User: The target is a phage tail assembly protein from Rhodospirillales, possibly just one domain of it.

Target sequence: MDQTVRLRQAVQAHGKEIETLVLREPTGEDITVCGYPMKFGDGEAQPEAKAISKYIARLADVPPSTVKQLSTADYNECLMVIMGFFMPPESLQQNQTMGSA

Starting minibinder, 81 residues: SRELSREERDRLYAIVRRGVEASGSKKHFGFRQILHYVDAGEPIRYRETFIRLLEFLARRTKSPALREAARRAVEELRRLQ

Co-folded model of the target and the binder:
Amino acid sequence: MDQTVRLRQAVQAHGKEIETLVLREPTGEDITVCGYPMKFGDGEAQPEAKAISKYIARLADVPPSTVKQLSTADYNECLMVIMGFFMPPESLQQNQTMGSA
Amino acid sequence: SRELSREERDRLYAIVRRGVEASGSKKHFGFRQILHYVDAGEPIRYRETFIRLLEFLARRTKSPALREAARRAVEELRRLQ
Repeated sequence: MDQTVRLRQAVQAHGKEIETLVLREPTGEDITVCGYPMKFGDGEAQPEAKAISKYIARLADVPPSTVKQLSTADYNECLMVIMGFFMPPESLQQNQTMGSA
Repeated sequence: SRELSREERDRLYAIVRRGVEASGSKKHFGFRQILHYVDAGEPIRYRETFIRLLEFLARRTKSPALREAARRAVEELRRLQ
């Protein structure tokens, strides 16, 4: 399901100023290109910024230069959207360990 | 998501700050990101994702302090509507 992030600070993408990013749900191809967006260890899911930045560019269809313009607050909003795509539903988390950690 | 009352914010702040302290140098992402919203006086967006992250922590951590802080934070996040 696509998720919209309303930017607090507009950024330039494709020669235009934009105020929103629409992040589509990732596929297996996105994982192949970007890697997993987090590491698991000691019960923690630690975001991997390099992978997160690749997901923002691919899922929102913006150039890497646009991702570099994001304020910290707007970047963190996108990060939370992406983390949410990779967390299982609550009922499944009771008995599961996340992926490749 | 809605704005937190002052009491809700203060209670969540106290719980989450203990989680940050219990994390030590590891800086558990979920606690720090919740604290960011609380410090900014903003609604706690992504409440369900935070619950999932903190439940994973509570299940997997070997630290009793982190486990307790995570469980307390999950309980508090579930009360917020």

What is the site like?

Reply: A target helix presents acidic E77 beside hydrophobic L79, M80, V81 and M83. Nearby lie the target's M87 loop and two strands joined by a turn at D42 and G43. All structures and effects described here come from modelling, with no experimental test.

User: Round 1 makes binder substitutions E42A, R45L, F56R and R59N. E42 and R45 form salt bridges with target R8 and E77, F56 contacts target F40, G43, E44 and M98, and R59 has no steady partner. What happens?

Reply: Predicted affinity decreases sharply, and no reliable pose emerges. Removing two salt bridges while replacing an aromatic contact with a charge is a plausible cause.

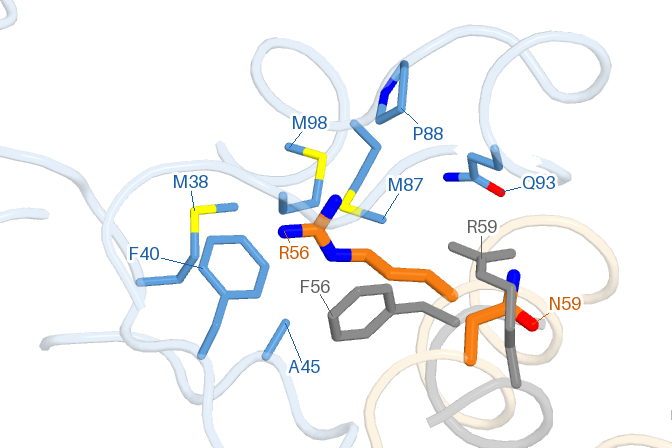
F56R and R59N overlaid on the earlier pose, with old side chains gray, new ones orange and target residues, including F40, M87 and M98, blue. Here and below, any dashes link polar atoms that lie close in one sampled model; the text counts only contacts that most of the models share.

User: Round 2 tries Q33M, E55A, R60N and R72E. Q33 grazes target N76 and M80, R60 rests on target G43, and the others lack steady contacts.

Reply: This is expected to enhance affinity and becomes the baseline. M33 packs against target N76 and M80, A55 meets target E90, and binder R52, F56 and R59 reach target Q93. N60 makes only glancing contact, and E72 none. Methionine may suit the hydrophobic patch better than glutamine, though its contribution is not isolated.

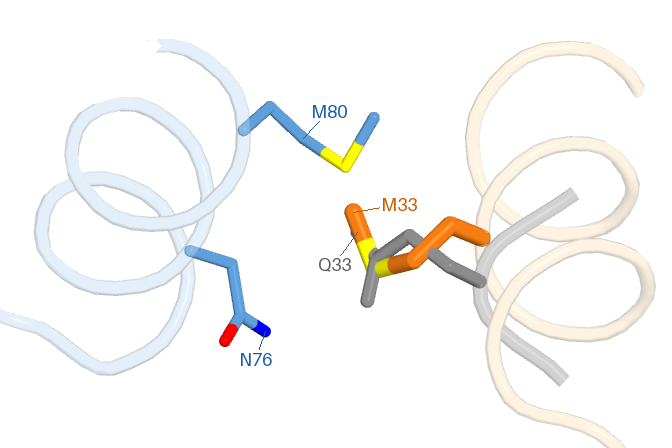
Q33M beside target N76 and M80.

User: What about T49F in round 3? T49, on helix 3, sits against target M80, M83 and G84.

Reply: The predicted effect is strongly negative. F49 keeps those partners and adds target M87, but binder R52 and F56 lose packing with target P88 and M98, respectively. The bulky ring probably displaces its neighbours.

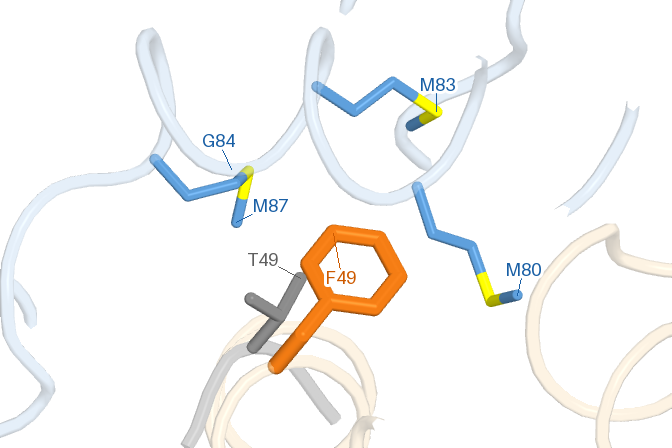
T49F with target M80, M83, G84 and M87.

User: Round 4 is the reversion E72R, on helix 4, where E72 has no steady target contact.

Reply: It is predicted to be neutral, so the baseline keeps E72. R72 finds no partner either. Two hydrogen bonds to target Q93 and a contact with target M98 disappear, suggesting that these are dispensable.

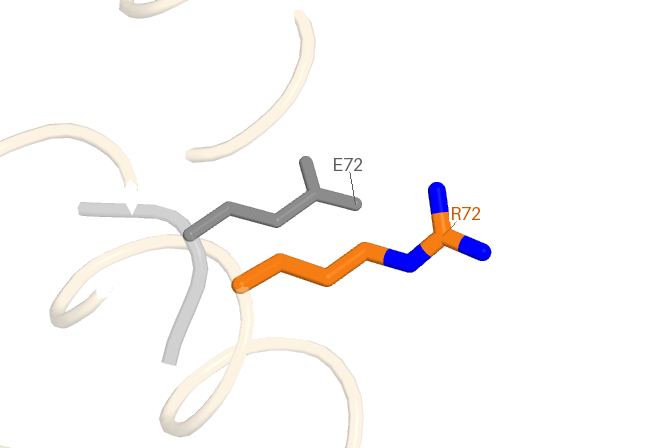
E72R, with no target residue close enough to draw.

User: Round 5 combines F29V, Y46M, A55S and N60L. F29 contacts target P47, L79 and M80, while Y46 hydrogen-bonds to target E77 and lies against M80 and V81. A55 meets target E90, and N60 brushes target G43 and Q96.

Reply: The variant greatly underperforms in silico. V29 shifts to target E44 and Q46, and M46 keeps its packing without the hydrogen bond. S55 bonds to target E90, and L60 contacts target G43 and E44. Losing two aromatic residues likely outweighs these gains.

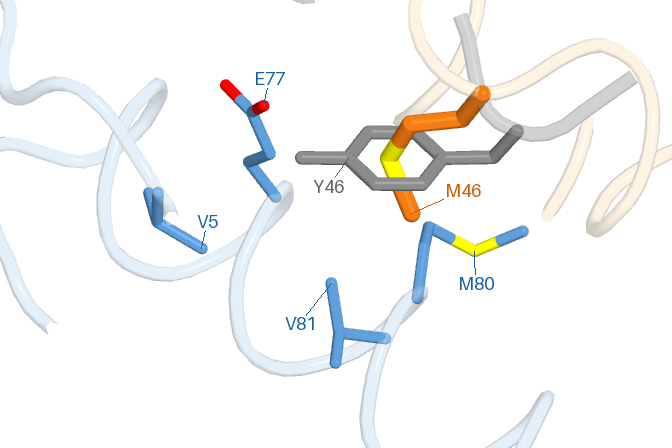
Y46M near target E77, M80 and V81.

User: Round 6 brings F29L, R45H, L53F and L57F. F29 occupies its hydrophobic patch, R45 pairs with target E77, and L53 and L57 touch target M87 and G43.

Reply: Predicted affinity decreases steeply. L29 retains target P47 and bonds to E44 but loses L79 and M80. H45 has no partner, and both new phenylalanines meet target E44, with F53 also reaching target M83. Poorer hydrophobic fit and the missing salt bridge may both contribute.

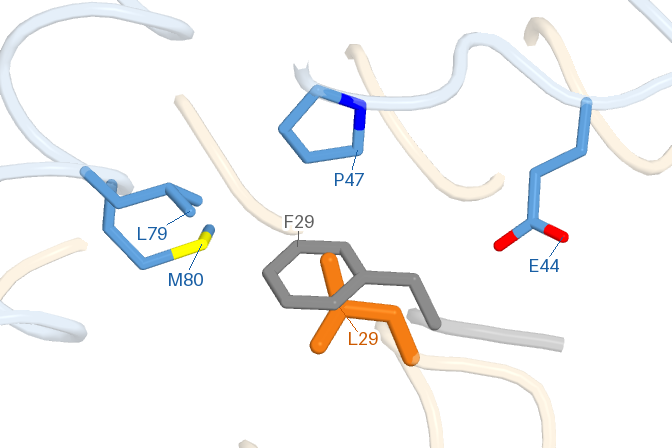
F29L with target E44, P47, L79 and M80.

User: How does I51Y fare in round 7? I51, on helix 3, only skims target E90.

Reply: It is predicted to be highly deleterious. Y51 makes no steady contact, binder R78 loses its salt bridge to target E90, and two hydrogen bonds to target Q93 vanish. These changes do not fully explain so large a drop.

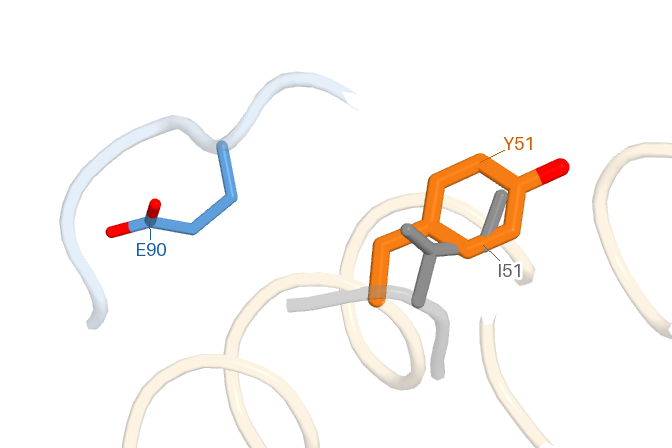
I51Y near target E90.

User: Round 8 is H28S, in the loop before helix 2. H28 leans on target E44.

Reply: Predicted affinity increases, and S28 joins the baseline. Serine hydrogen-bonds to target E44, which binder L57 now contacts too. A small polar residue seems to fit this acidic strand better than a ring.

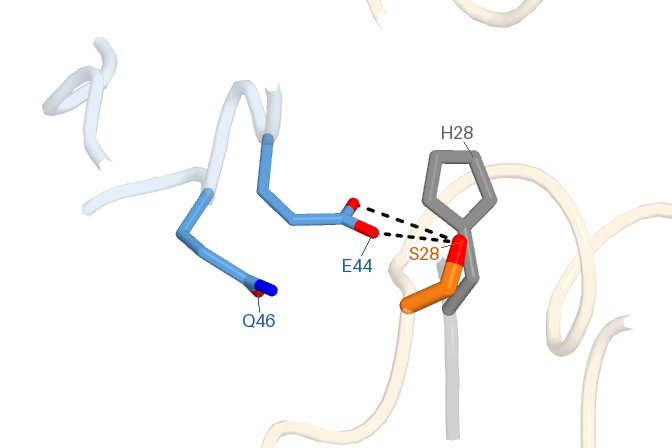
H28S beside target E44 and Q46.

User: Round 9 tries K27P, F29T, I51E and R52A. K27 makes a backbone hydrogen bond to target Q46, F29's patch now includes target M83, I51 skims target E90, and R52 engages target M87, P88, P89 and Q93.

Reply: These are expected to reduce affinity greatly, and the binder cannot be placed with confidence. Proline may distort the loop, while the smaller residues at 29 and 52 probably sacrifice packing.

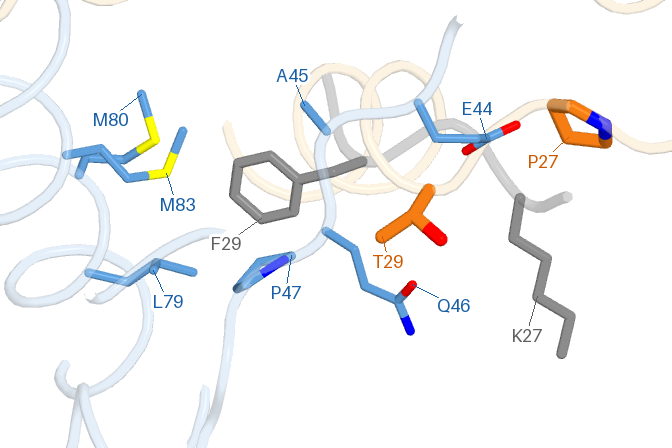
F29T and K27P with target Q46, P47, L79 and M80.

User: Round 10 has Y37N, R45L, L53F and T61S. Y37 and R45 both engage target E77, L53 touches target M87, and T61 grazes target D42 and G43.

Reply: The predicted effect is negative and large. N37 loses contact and L45 scarcely reaches target E77. F53 contacts target A45 and M87, while S61 behaves like threonine. Depriving the target's E77 of two polar partners is a likely factor.

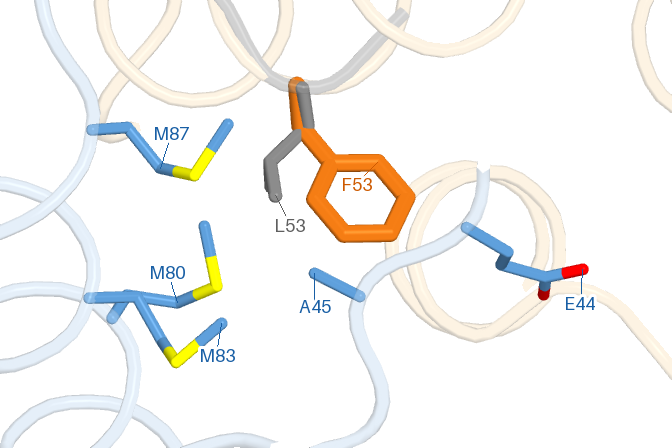
L53F among target A45, M80, M83 and M87.

User: And T61Y in round 11? This loop threonine lightly touches target D42 and G43.

Reply: It underperforms the baseline in silico by a wide margin. Y61 lies against target E44 and binder K62 pairs with target D42, but binder S28 loses its hydrogen bond and L53 moves from target M87 to M83. Tyrosine may crowd the turn.

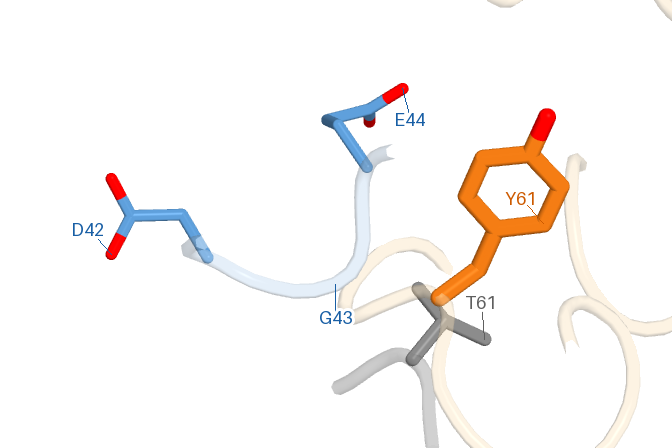
T61Y beside target D42, G43 and E44.

User: Round 12 is R52T. R52 runs along target M87, P88 and P89, with hydrogen bonds to M87's backbone and to Q93.

Reply: Predicted affinity decreases. T52 keeps only its packing against target M87, and binder F56 and R59 lose target Q93. Threonine is probably too short to span this loop.

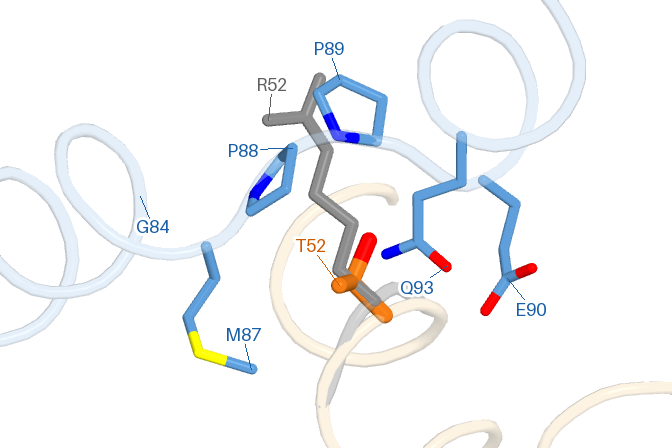
R52T with target M87, P88, P89 and Q93.

User: Round 13 puts T49S, F50Y, L53Q and L57K into helix 3. The original residues cover target M80, M83, G84, M87, G43 and E44.

Reply: The set is predicted to be severely deleterious. S49 barely makes contact, Y50 and Q53 meet target M80, and K57 forms a salt bridge with target E44. Binder S28 and Y46 lose their hydrogen bonds to target E44 and E77. Added polarity likely suits the methionine-rich surface poorly.

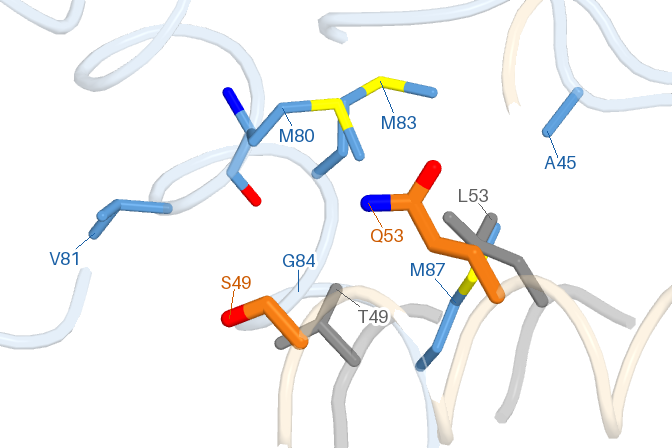
L53Q and T49S facing target M80, M83, G84 and M87.

User: Round 14 combines F29L, F50M, L57I and K62Y. Both phenylalanines touch target M80, L57 contacts target G43 and E44, and K62 brushes target D42.

Reply: A large decrease in affinity is predicted. L29 keeps target P47, L79 and M83 but loses M80, which binder M50 still touches. I57 loses target G43, and Y62 has no partner. Aliphatic residues may fill the patch less well than the rings.

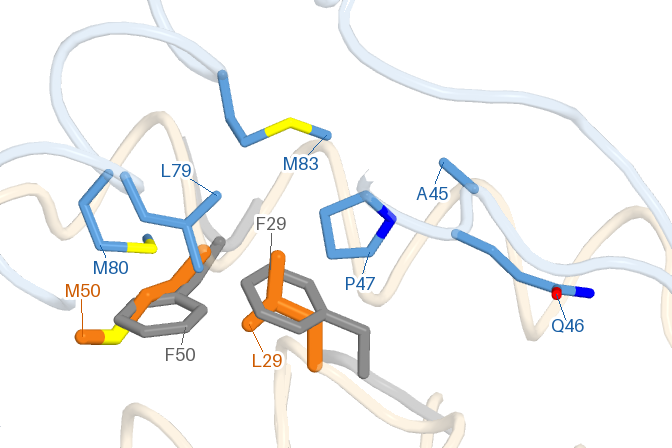
F29L and F50M with target P47, L79, M80 and M83.

User: What of A55S, L57M, T61A and R78M in round 15? A55 touches target E90, R78 forms a salt bridge with it, and L57 and T61 border target G43.

Reply: They are expected to reduce affinity. S55 and M78 only graze target E90, M57 adds a backbone hydrogen bond to target G43, and A61 stays peripheral. Binder S28 loses its bond to target E44, which, with the lost salt bridge, may explain the decline.

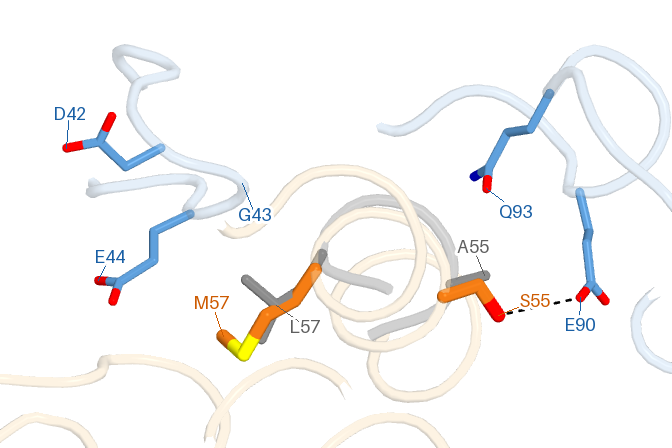
L57M and A55S near target G43, E44, E90 and Q93.

User: Round 16 tries F29T, F50W, F56D and R59T. F29 and F50 share target M80, F56 contacts target F40, G43, M87 and M98, and R59 meets target Q93 and Q94.

Reply: The predicted effect is very negative, with no dependable pose. Polar replacements for F29 and F56 probably remove important packing, though no single substitution can be blamed.

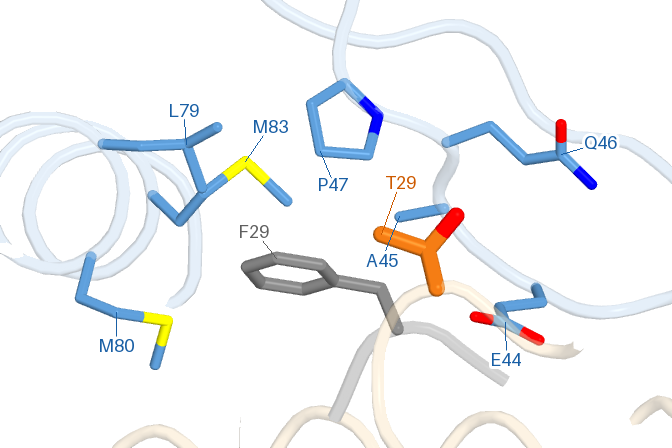
F29T with target P47, L79, M80 and M83.

User: Round 17 brings K27T, R45V, F50W and L53T. The old residues contact target Q46, E77, M80 and M87, respectively.

Reply: This variant underperforms substantially in silico. T27 and V45 lose contact, T53 hardly reaches target M87, and W50 stays on target M80. Binder F29, Y37 and Y46 each lose an interaction. Shortened side chains and crowding by tryptophan could both contribute.

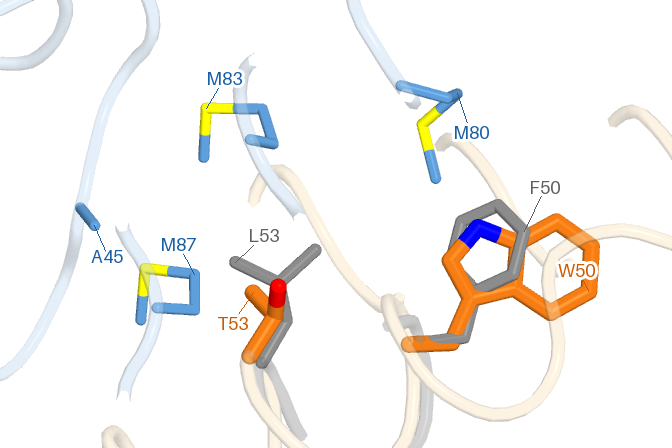
L53T and F50W beside target M80, M83 and M87.

User: Which design is best overall?

Reply: The round 8 baseline, carrying Q33M, E55A, R60N, R72E and H28S. Its predicted affinity is far above the starting design's, and its interface is modelled with confidence.

Final sequence: SRELSREERDRLYAIVRRGVEASGSKKSFGFRMILHYVDAGEPIRYRETFIRLLAFLARNTKSPALREAAREAVEELRRLQ

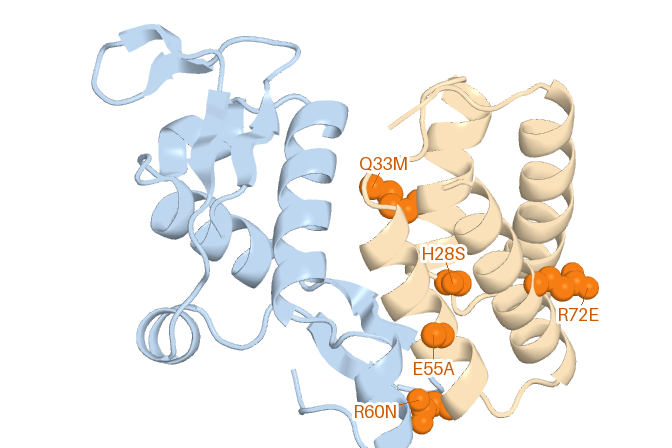
The final complex, with the target pale blue, the binder pale orange and side chains that differ from the start as orange spheres.

User: What does this target want from a binder?

Reply: The predictions favor a hydrophobic centre with polar partners around it, although many positions change only in groups. Binder F29, M33, Y46 and F50 surround target M80, with compact T49 alongside, while L53, F56 and L57 cover target M87 and the turn around G43. Binder Y37, R45 and Y46 supply hydrogen bonds and positive charge to target E77. At the edges, the predictions favor small, polar S28 for target E44, long R52 for the target's M87 loop, and possibly basic R78 for target E90.

They argue against bulky aromatics at binder positions 49, 51 and 61, shortening R52, and combinations that shrink F29, make the hydrophobic face polar or strip target E77 of its partners.